A binder that settles on this site has two kinds of chemistry to satisfy. The target, a bacterial rhodanese-related sulfurtransferase, presents strands on which aromatic side chains sit among acids and arginines, with more acids in the nearby loops. Covering the rings can be rewarding, but any charge stripped of water along the way needs a new partner.

The target sequence: MKNLALRLQALLIELSDGEWEHGAGITIENIDNPGWSIRLALTGTPLSELKVDEVFHDRSDFDWIHARVASRAPDKILEITCGPNNLEEAFTLFFQLLAPHLGVLQDLD

The starting binder, a 115-residue nanobody: QVQLVESGGALVQPGGSLRLSCAASGFTFSSYIMRWYRQAPGKEREWVAGMPSSSSLKSYEDSVKGRFTISRDDARNTVYLQMNSLKPEDTAVYYCNVIDYSKYWGQGTQVTVSS

Structure prediction before any mutation:
Amino acid sequence: MKNLALRLQALLIELSDGEWEHGAGITIENIDNPGWSIRLALTGTPLSELKVDEVFHDRSDFDWIHARVASRAPDKILEITCGPNNLEEAFTLFFQLLAPHLGVLQDLD
Amino acid sequence: QVQLVESGGALVQPGGSLRLSCAASGFTFSSYIMRWYRQAPGKEREWVAGMPSSSSLKSYEDSVKGRFTISRDDARNTVYLQMNSLKPEDTAVYYCNVIDYSKYWGQGTQVTVSS
């Protein structure tokens, strides 16, 4: 993934408004499989009505990726989860889903 | 506490069918990816099938594709495995699992395919 750090910076700066960054914001953490989770809070942002087709590629025990918009009250969340070696794939999908809706990300393509 | 209880395993002849069930509790079932695994004697546990919350998206290990169907009933917190055209190679203890809580296992249910 080219410019991953710059893309994350641009996303944070674009969505921060004095309120959003004090909530669920952006979260990247390990999960029990092992694996990874990337979550982005959509509520209160220009992305609040974002719709994505659910993605599920389940290739083997530790090779998988899942993406959807989910409700985790009080927030609407873009959530990507994946296997331990799928982190680059997960970020690629994450920014592919966001770039059509955020000009700052399109400039980095 | 996450709990998983598998049932429906039996002795069947080759070419037969079985439907396995897994009752789940201790988490918001509808939010999570459910999987089936199996473990034959002397072998490592292996992934068989997977399904997220959407009933249209399903995955299968190559040797069971076209023969096995995963499904779920979120109102009953239950995941199913319909197994058709069973072969002796399908003989194993079958387990369900929650991908985000992968350390929790039930006792499994024994499937034996033999003449």

Every structure and outcome here is a computational prediction, and none comes from an assay. Residues are numbered sequentially along each chain, not by an antibody scheme.

In the starting model, the binder's Ile33, Pro52 and Leu57 covered the target's Phe56, with Ile33 also reaching Trp64 and His66. Binder Arg35, Tyr37, Trp47 and Ser59 met the target stretch from Asp58 to Asp61, while the third binding loop, CDR3, lay against target Asp32 and Asn33. A script chose the replacements, making each set on the best design so far, the incumbent.

The first trial combined Ser54→Pro and Leu57→Arg in CDR2 with Asp100→Asn in CDR3, and the complex was predicted to bind far less tightly than the incumbent. The variant could not be placed reliably. Ser54 had made no stable contact and Asp100 only slight ones, but Leu57 had rested against target Glu54 and Phe56. Losing that nonpolar cover, or stiffening the loop with proline, may have been responsible.

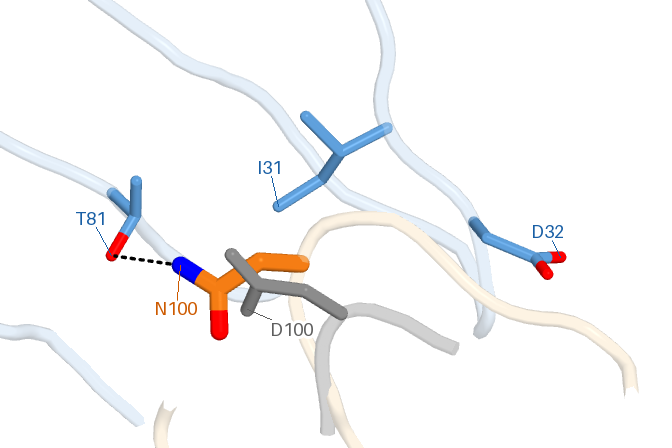
Asp100→Asn near target Ile31, Asp32 and Thr81, with the old side chain gray, the new one orange and the target blue. Each close-up shows one of several predicted models, with close polar atoms joined by dashes; the text goes by what most predictions agree on, which may be fewer bonds.

With Pro52→Asp and Ser53→Ala in CDR2, binding in trial 2 was expected to fall steeply, and no dependable arrangement emerged. Pro52 had lain against the target's Phe56 and His66, and Ser53 had hydrogen-bonded to its Arg68. Aspartate is costly to bury against an aromatic ring, and alanine has no hydroxyl to offer, so either could have contributed.

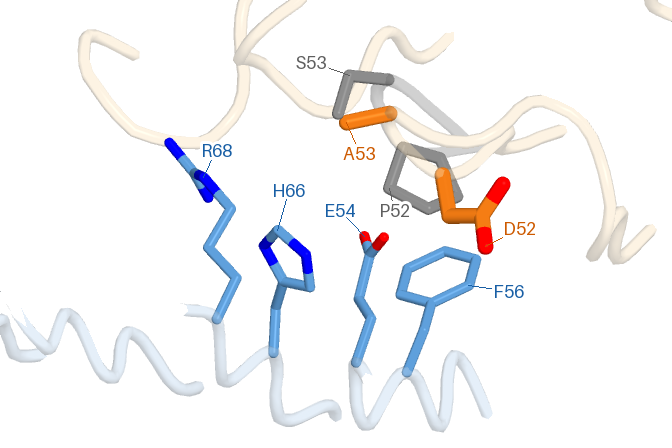
Pro52→Asp and Ser53→Ala beside target Glu54, Phe56, His66 and Arg68.

Trial 3 brought Ile99→Leu, Tyr101→Ile and Ser102→Thr, all in CDR3: a worse predicted binder. Leu99 still touched target Trp64 and gained a backbone hydrogen bond to Asn33, while position 101 stayed peripheral. Thr102, however, leaned on Asn33 without serine's hydrogen bonds to target Asp32, and framework Tyr37 lost hold of target Asp61. Those missing polar contacts probably outweighed the gain.

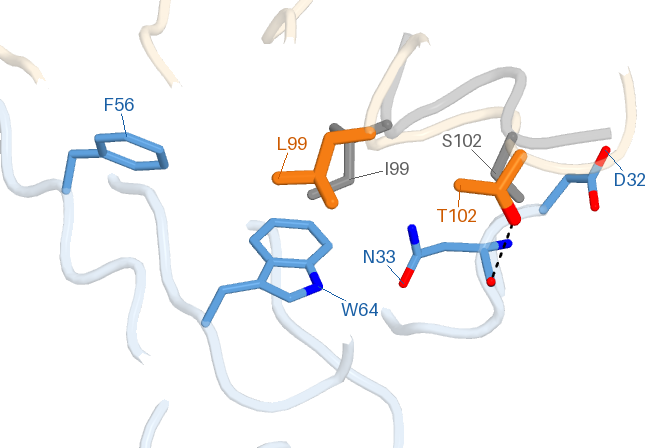
Ile99→Leu and Ser102→Thr with target Asp32, Asn33, Phe56 and Trp64.

The takeaway for trial 4, Arg35→Lys in CDR1 and Ser102→Lys in CDR3, was that modelled binding deteriorated sharply. Arg35 had formed salt bridges with target Asp58 and Asp61 and hydrogen-bonded to the backbone of Ser60 and Asp61. Lys35 kept only the Asp58 bridge, plausibly because its compact amine cannot span as many partners as arginine's broad guanidinium. Lys102 touched target Asp32 without hydrogen-bonding to it, and new contacts between binder Lys103 and target Asn33 did not compensate.

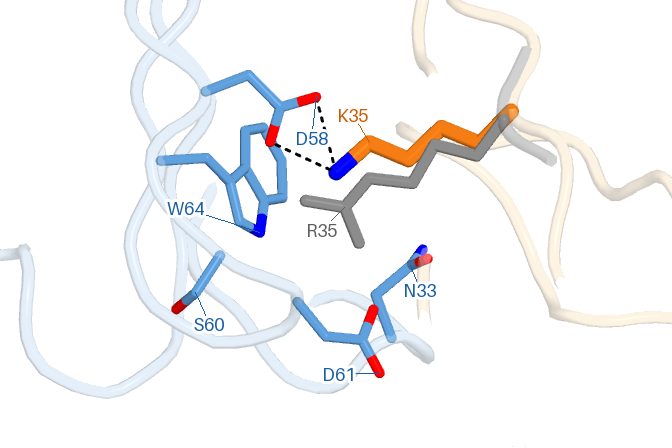
Arg35→Lys among target Asp58, Ser60, Asp61 and Trp64.

Trial 5 made Ile33→Leu in CDR1 with Leu57→Pro and Ser59→Glu in CDR2, giving a much looser predicted complex whose geometry was uncertain. Ile33 and Leu57 had both covered target Phe56, and Ser59 had hydrogen-bonded to target Asp58. Glutamate would set one negative charge beside another there, and proline might distort the backbone, but their effects could not be separated.

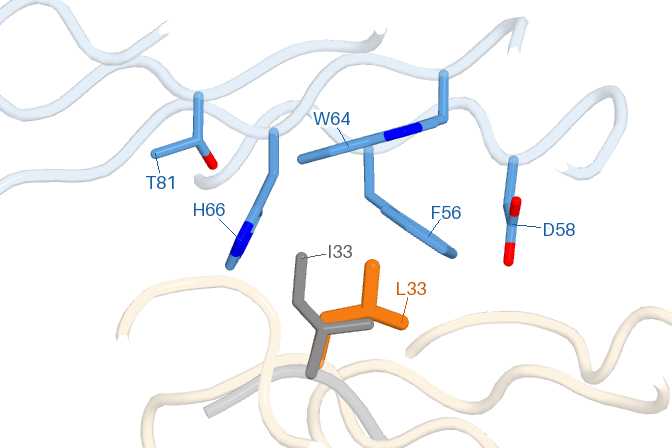
Ile33→Leu near target Phe56, Trp64 and His66.

Once Arg35→Lys, Pro52→Lys and Ser59→Leu were combined in trial 6, binding was expected to drop far below the incumbent's. The model found no convincing fit. These replacements plausibly disturbed both kinds of chemistry, putting a charge where proline had met the target's rings and altering the side chains that had held its Asp58.

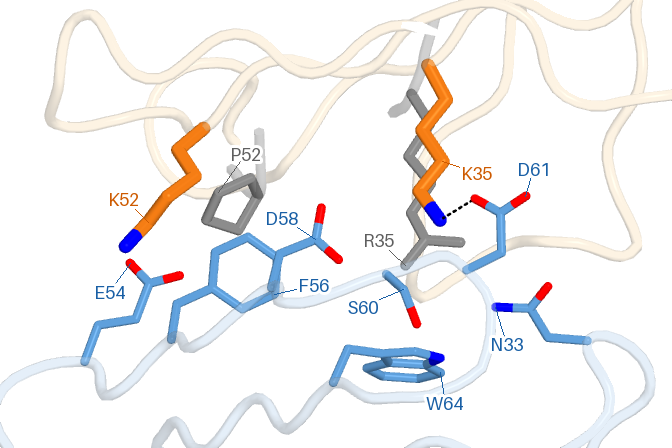
Arg35→Lys and Pro52→Lys with target Phe56, Asp58, Ser60 and Asp61.

Trial 7 tested Ile33→Tyr, Arg35→Ile and Asp100→Asn: a much worse binder by prediction, with no trustworthy placement. Isoleucine at 35 could offer neither charge nor side-chain hydrogen bonds to target Asp58 and Asp61. Tyrosine may also have been too bulky for the space Ile33 had filled among the target's rings.

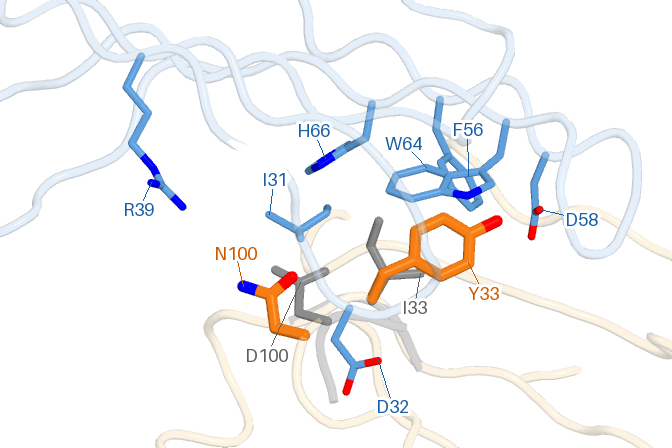
Asp100→Asn and Ile33→Tyr, laid onto the earlier design's pose, near target Ile31, Asp32, Phe56, Trp64 and His66.

For Ser53→Gln and Ser102→Ile in trial 8, computed binding declined. Gln53 preserved the hydrogen bond to target Arg68, but Ile102 merely brushed target Asp32. Binder Ile99 gained a backbone hydrogen bond to target Asn33, and Tyr37 again parted from target Asp61. The resemblance to trial 3 suggested that a branched side chain at 102 unsettled more than its own contacts.

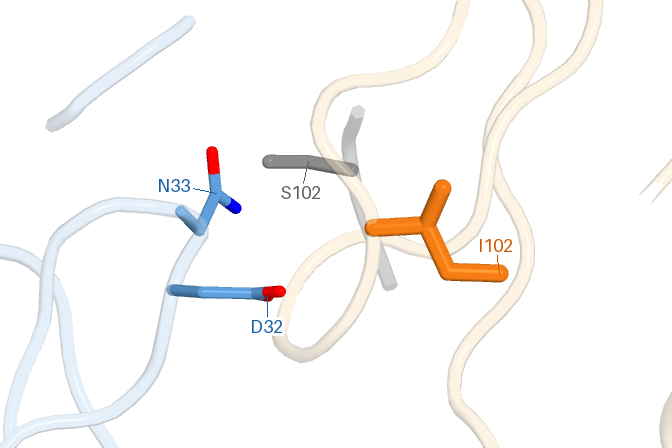
Ser102→Ile beside target Asp32 and Asn33.

Trial 9 paired Ile33→Leu with Gly50→Ser in CDR2, and the complex was predicted to be less tight than the incumbent's. Ser50 improved on glycine's faint contacts, touching target Phe56 and hydrogen-bonding to Asp58. But Leu33 no longer reached target His66, and framework Trp47 left target Arg59 and Ser60. Binder Asp100 gained a salt bridge to target Arg39 while approaching the like-charged Glu79. The added contacts apparently came at the cost of overall fit.

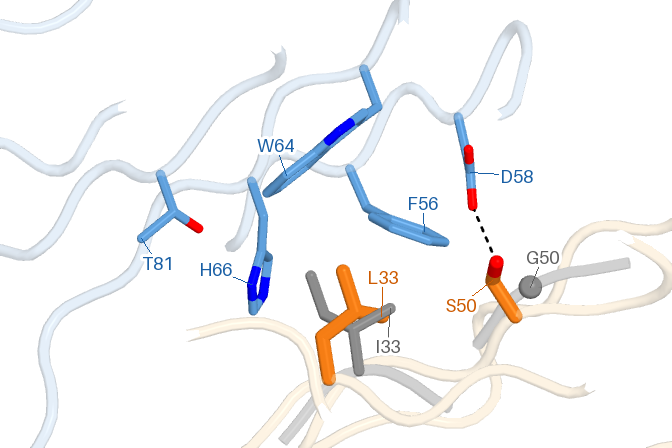
Ile33→Leu and Gly50→Ser with target Phe56, Asp58, Trp64 and His66.

With Ser31→Glu in CDR1 and Asp100→Gln and Tyr101→Phe in CDR3, binding in trial 10 was expected to increase. Glu31 retained the backbone hydrogen bond to target Arg68 and added a salt bridge to Arg72, a natural partner for an acid. Gln100 settled against target Ile31 and formed a backbone-to-backbone hydrogen bond with Asp32. Phe101 remained peripheral, and binder Ser102 gave up part of its bonding to Asp32. All three replacements passed into the new incumbent.

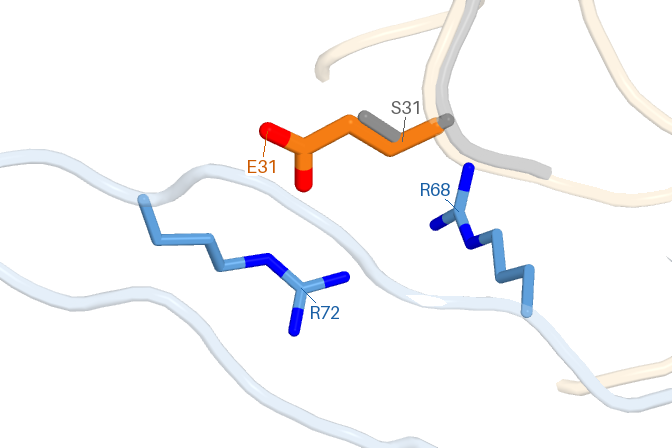
Ser31→Glu beside target Arg68 and Arg72.

Trial 11 offered Glu31→Asp and Arg35→Lys: a far weaker predicted binder. Asp31 kept its links to target Arg68 and Arg72, whereas Lys35 again held only target Asp58, and binder Trp47 slipped off target Arg59. With the contacts at 31 intact, the arginine's lost network was the likelier cause. Conserving its charge seemed insufficient.

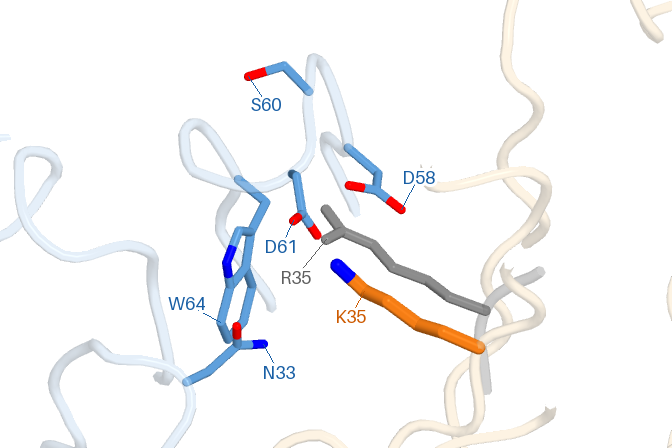
Arg35→Lys with target Asn33, Asp58, Ser60 and Asp61.

The verdict on trial 12, Glu31→Thr and Ile99→Val, was that modelled binding worsened. Thr31 kept the backbone bond to target Arg68 but lost the Arg72 salt bridge. Val99 still met target Trp64, and new hydrogen bonds ran from binder Val99 and Ser102 to target Asn33 and from Ser53 to target Glu54. The missing charge pair was a plausible explanation, although the smaller valine may have contributed.

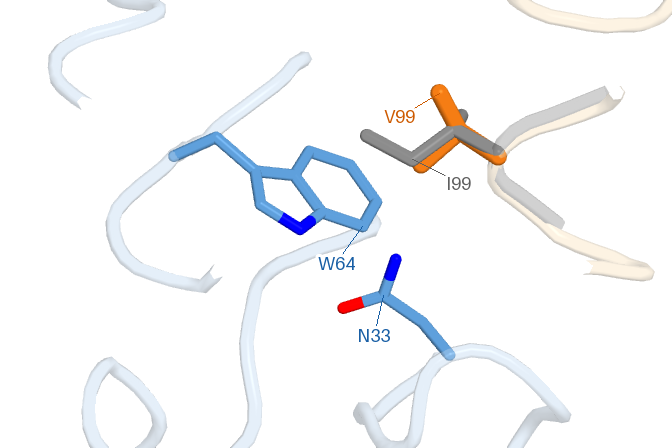
Ile99→Val beside target Asn33 and Trp64.

In trial 13, Met51→Phe and Ser59→Leu in CDR2 with Lys103→Asn in CDR3 gave a complex predicted to bind much less tightly. Its arrangement was unresolved. Met51 had only grazed target Phe56, while Lys103 had lain against target Asp32 and bonded to it through the backbone. Leucine at 59 could not reproduce serine's hydrogen bond to target Asp58, one possible cause among several.

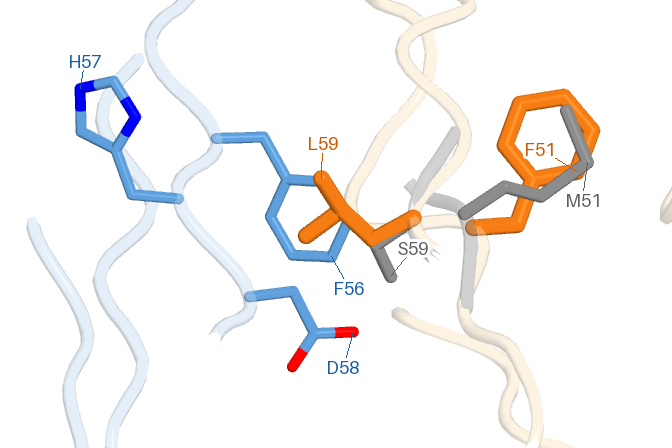
Ser59→Leu and Met51→Phe, laid onto the earlier design's pose, near target Phe56, His57 and Asp58.

Once Ser53→Gly and Lys58→Thr were made in CDR2 for trial 14, binding was expected to rise above the incumbent's. By then Ser53 had only glancing contact with target Glu54 and Arg68, and glycine stayed just within reach of Arg68. Thr58 skimmed target Phe56, where lysine had made no lasting contact, and binder Pro52 lost a contact with target Glu54. These small shifts did not explain the gain, though the loop may have sat more comfortably. Both replacements were carried forward.

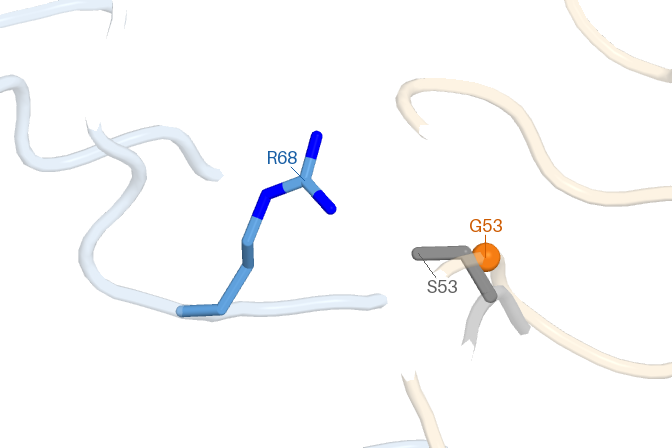
Ser53→Gly beside target Arg68.

Trial 15 introduced Gly50→Lys and Pro52→Ser in CDR2: a much poorer predicted binder that could not be positioned with confidence. Gly50 had sat just beside target Phe56 and Asp58, perhaps leaving too little room for lysine despite the nearby acid. Serine would also provide less nonpolar surface than proline against target Phe56 and His66.

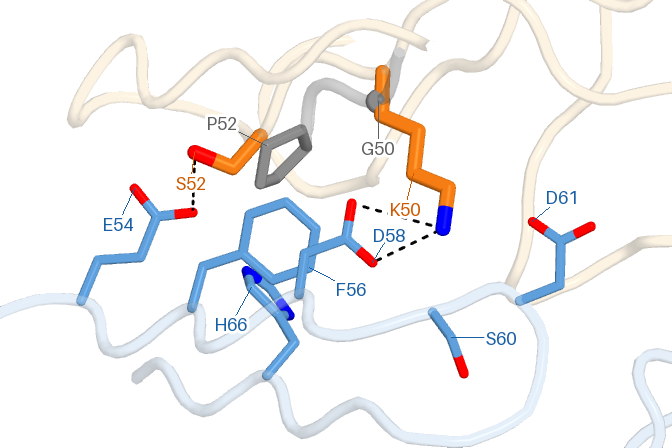
Pro52→Ser and Gly50→Lys with target Phe56, Asp58 and His66.

For trial 16, Gln100→Asp and Phe101→Tyr, predicted binding held about steady. Asp100 kept glutamine's contact with target Ile31 and its backbone pairing with Asp32, adding a hydrogen bond to that residue's backbone. Tyr101 stayed peripheral. Among other shifts, binder Ser102 regained a bond to target Asp32 while Lys103 stopped resting against it. The incumbent stayed. Because these replacements restored the starting residues at no clear cost, Glu31 was probably the main contributor in trial 10.

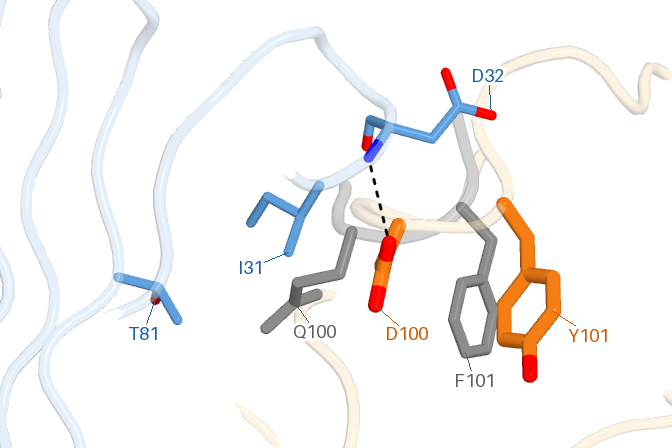
Gln100→Asp and Phe101→Tyr near target Ile31, Asp32 and Thr81.

The best design overall was therefore the one from trial 14, carrying Ser31→Glu, Ser53→Gly, Lys58→Thr, Asp100→Gln and Tyr101→Phe. It was predicted to bind far better than the start, with a confidently modelled interface.

Its sequence: QVQLVESGGALVQPGGSLRLSCAASGFTFSEYIMRWYRQAPGKEREWVAGMPGSSSLTSYEDSVKGRFTISRDDARNTVYLQMNSLKPEDTAVYYCNVIQFSKYWGQGTQVTVSS

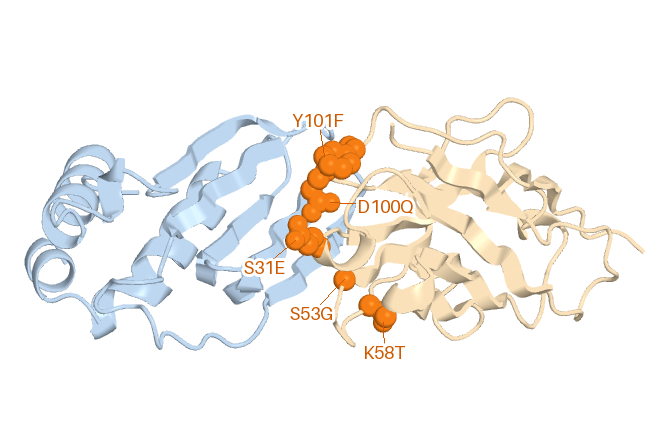
The whole final complex, with the target pale blue, the binder pale orange and side chains that differ from the start as orange spheres.

Since replacements always came in groups, the preferences at single positions are inferences. The predictions favor arginine at binder position 35, spanning target Asp58 and Asp61, supported by Tyr37, Trp47 and a small hydrogen-bond donor such as Ser59. They favor compact nonpolar cover for the target's Phe56, Trp64 and His66, supplied by Ile33, Pro52, Leu57 and Ile99. At the edges, they favor an acid at 31 facing target Arg72, and Ser102 with the neighboring CDR3 backbone bonding to target Asp32.

Positions 100 and 101 appeared more forgiving, and Gly53 with Thr58 helped as a pair. What the predictions argue against is replacing Arg35, even with lysine, putting charged or polar groups in place of Pro52, or enlarging the small residues at 50, 59 and 102.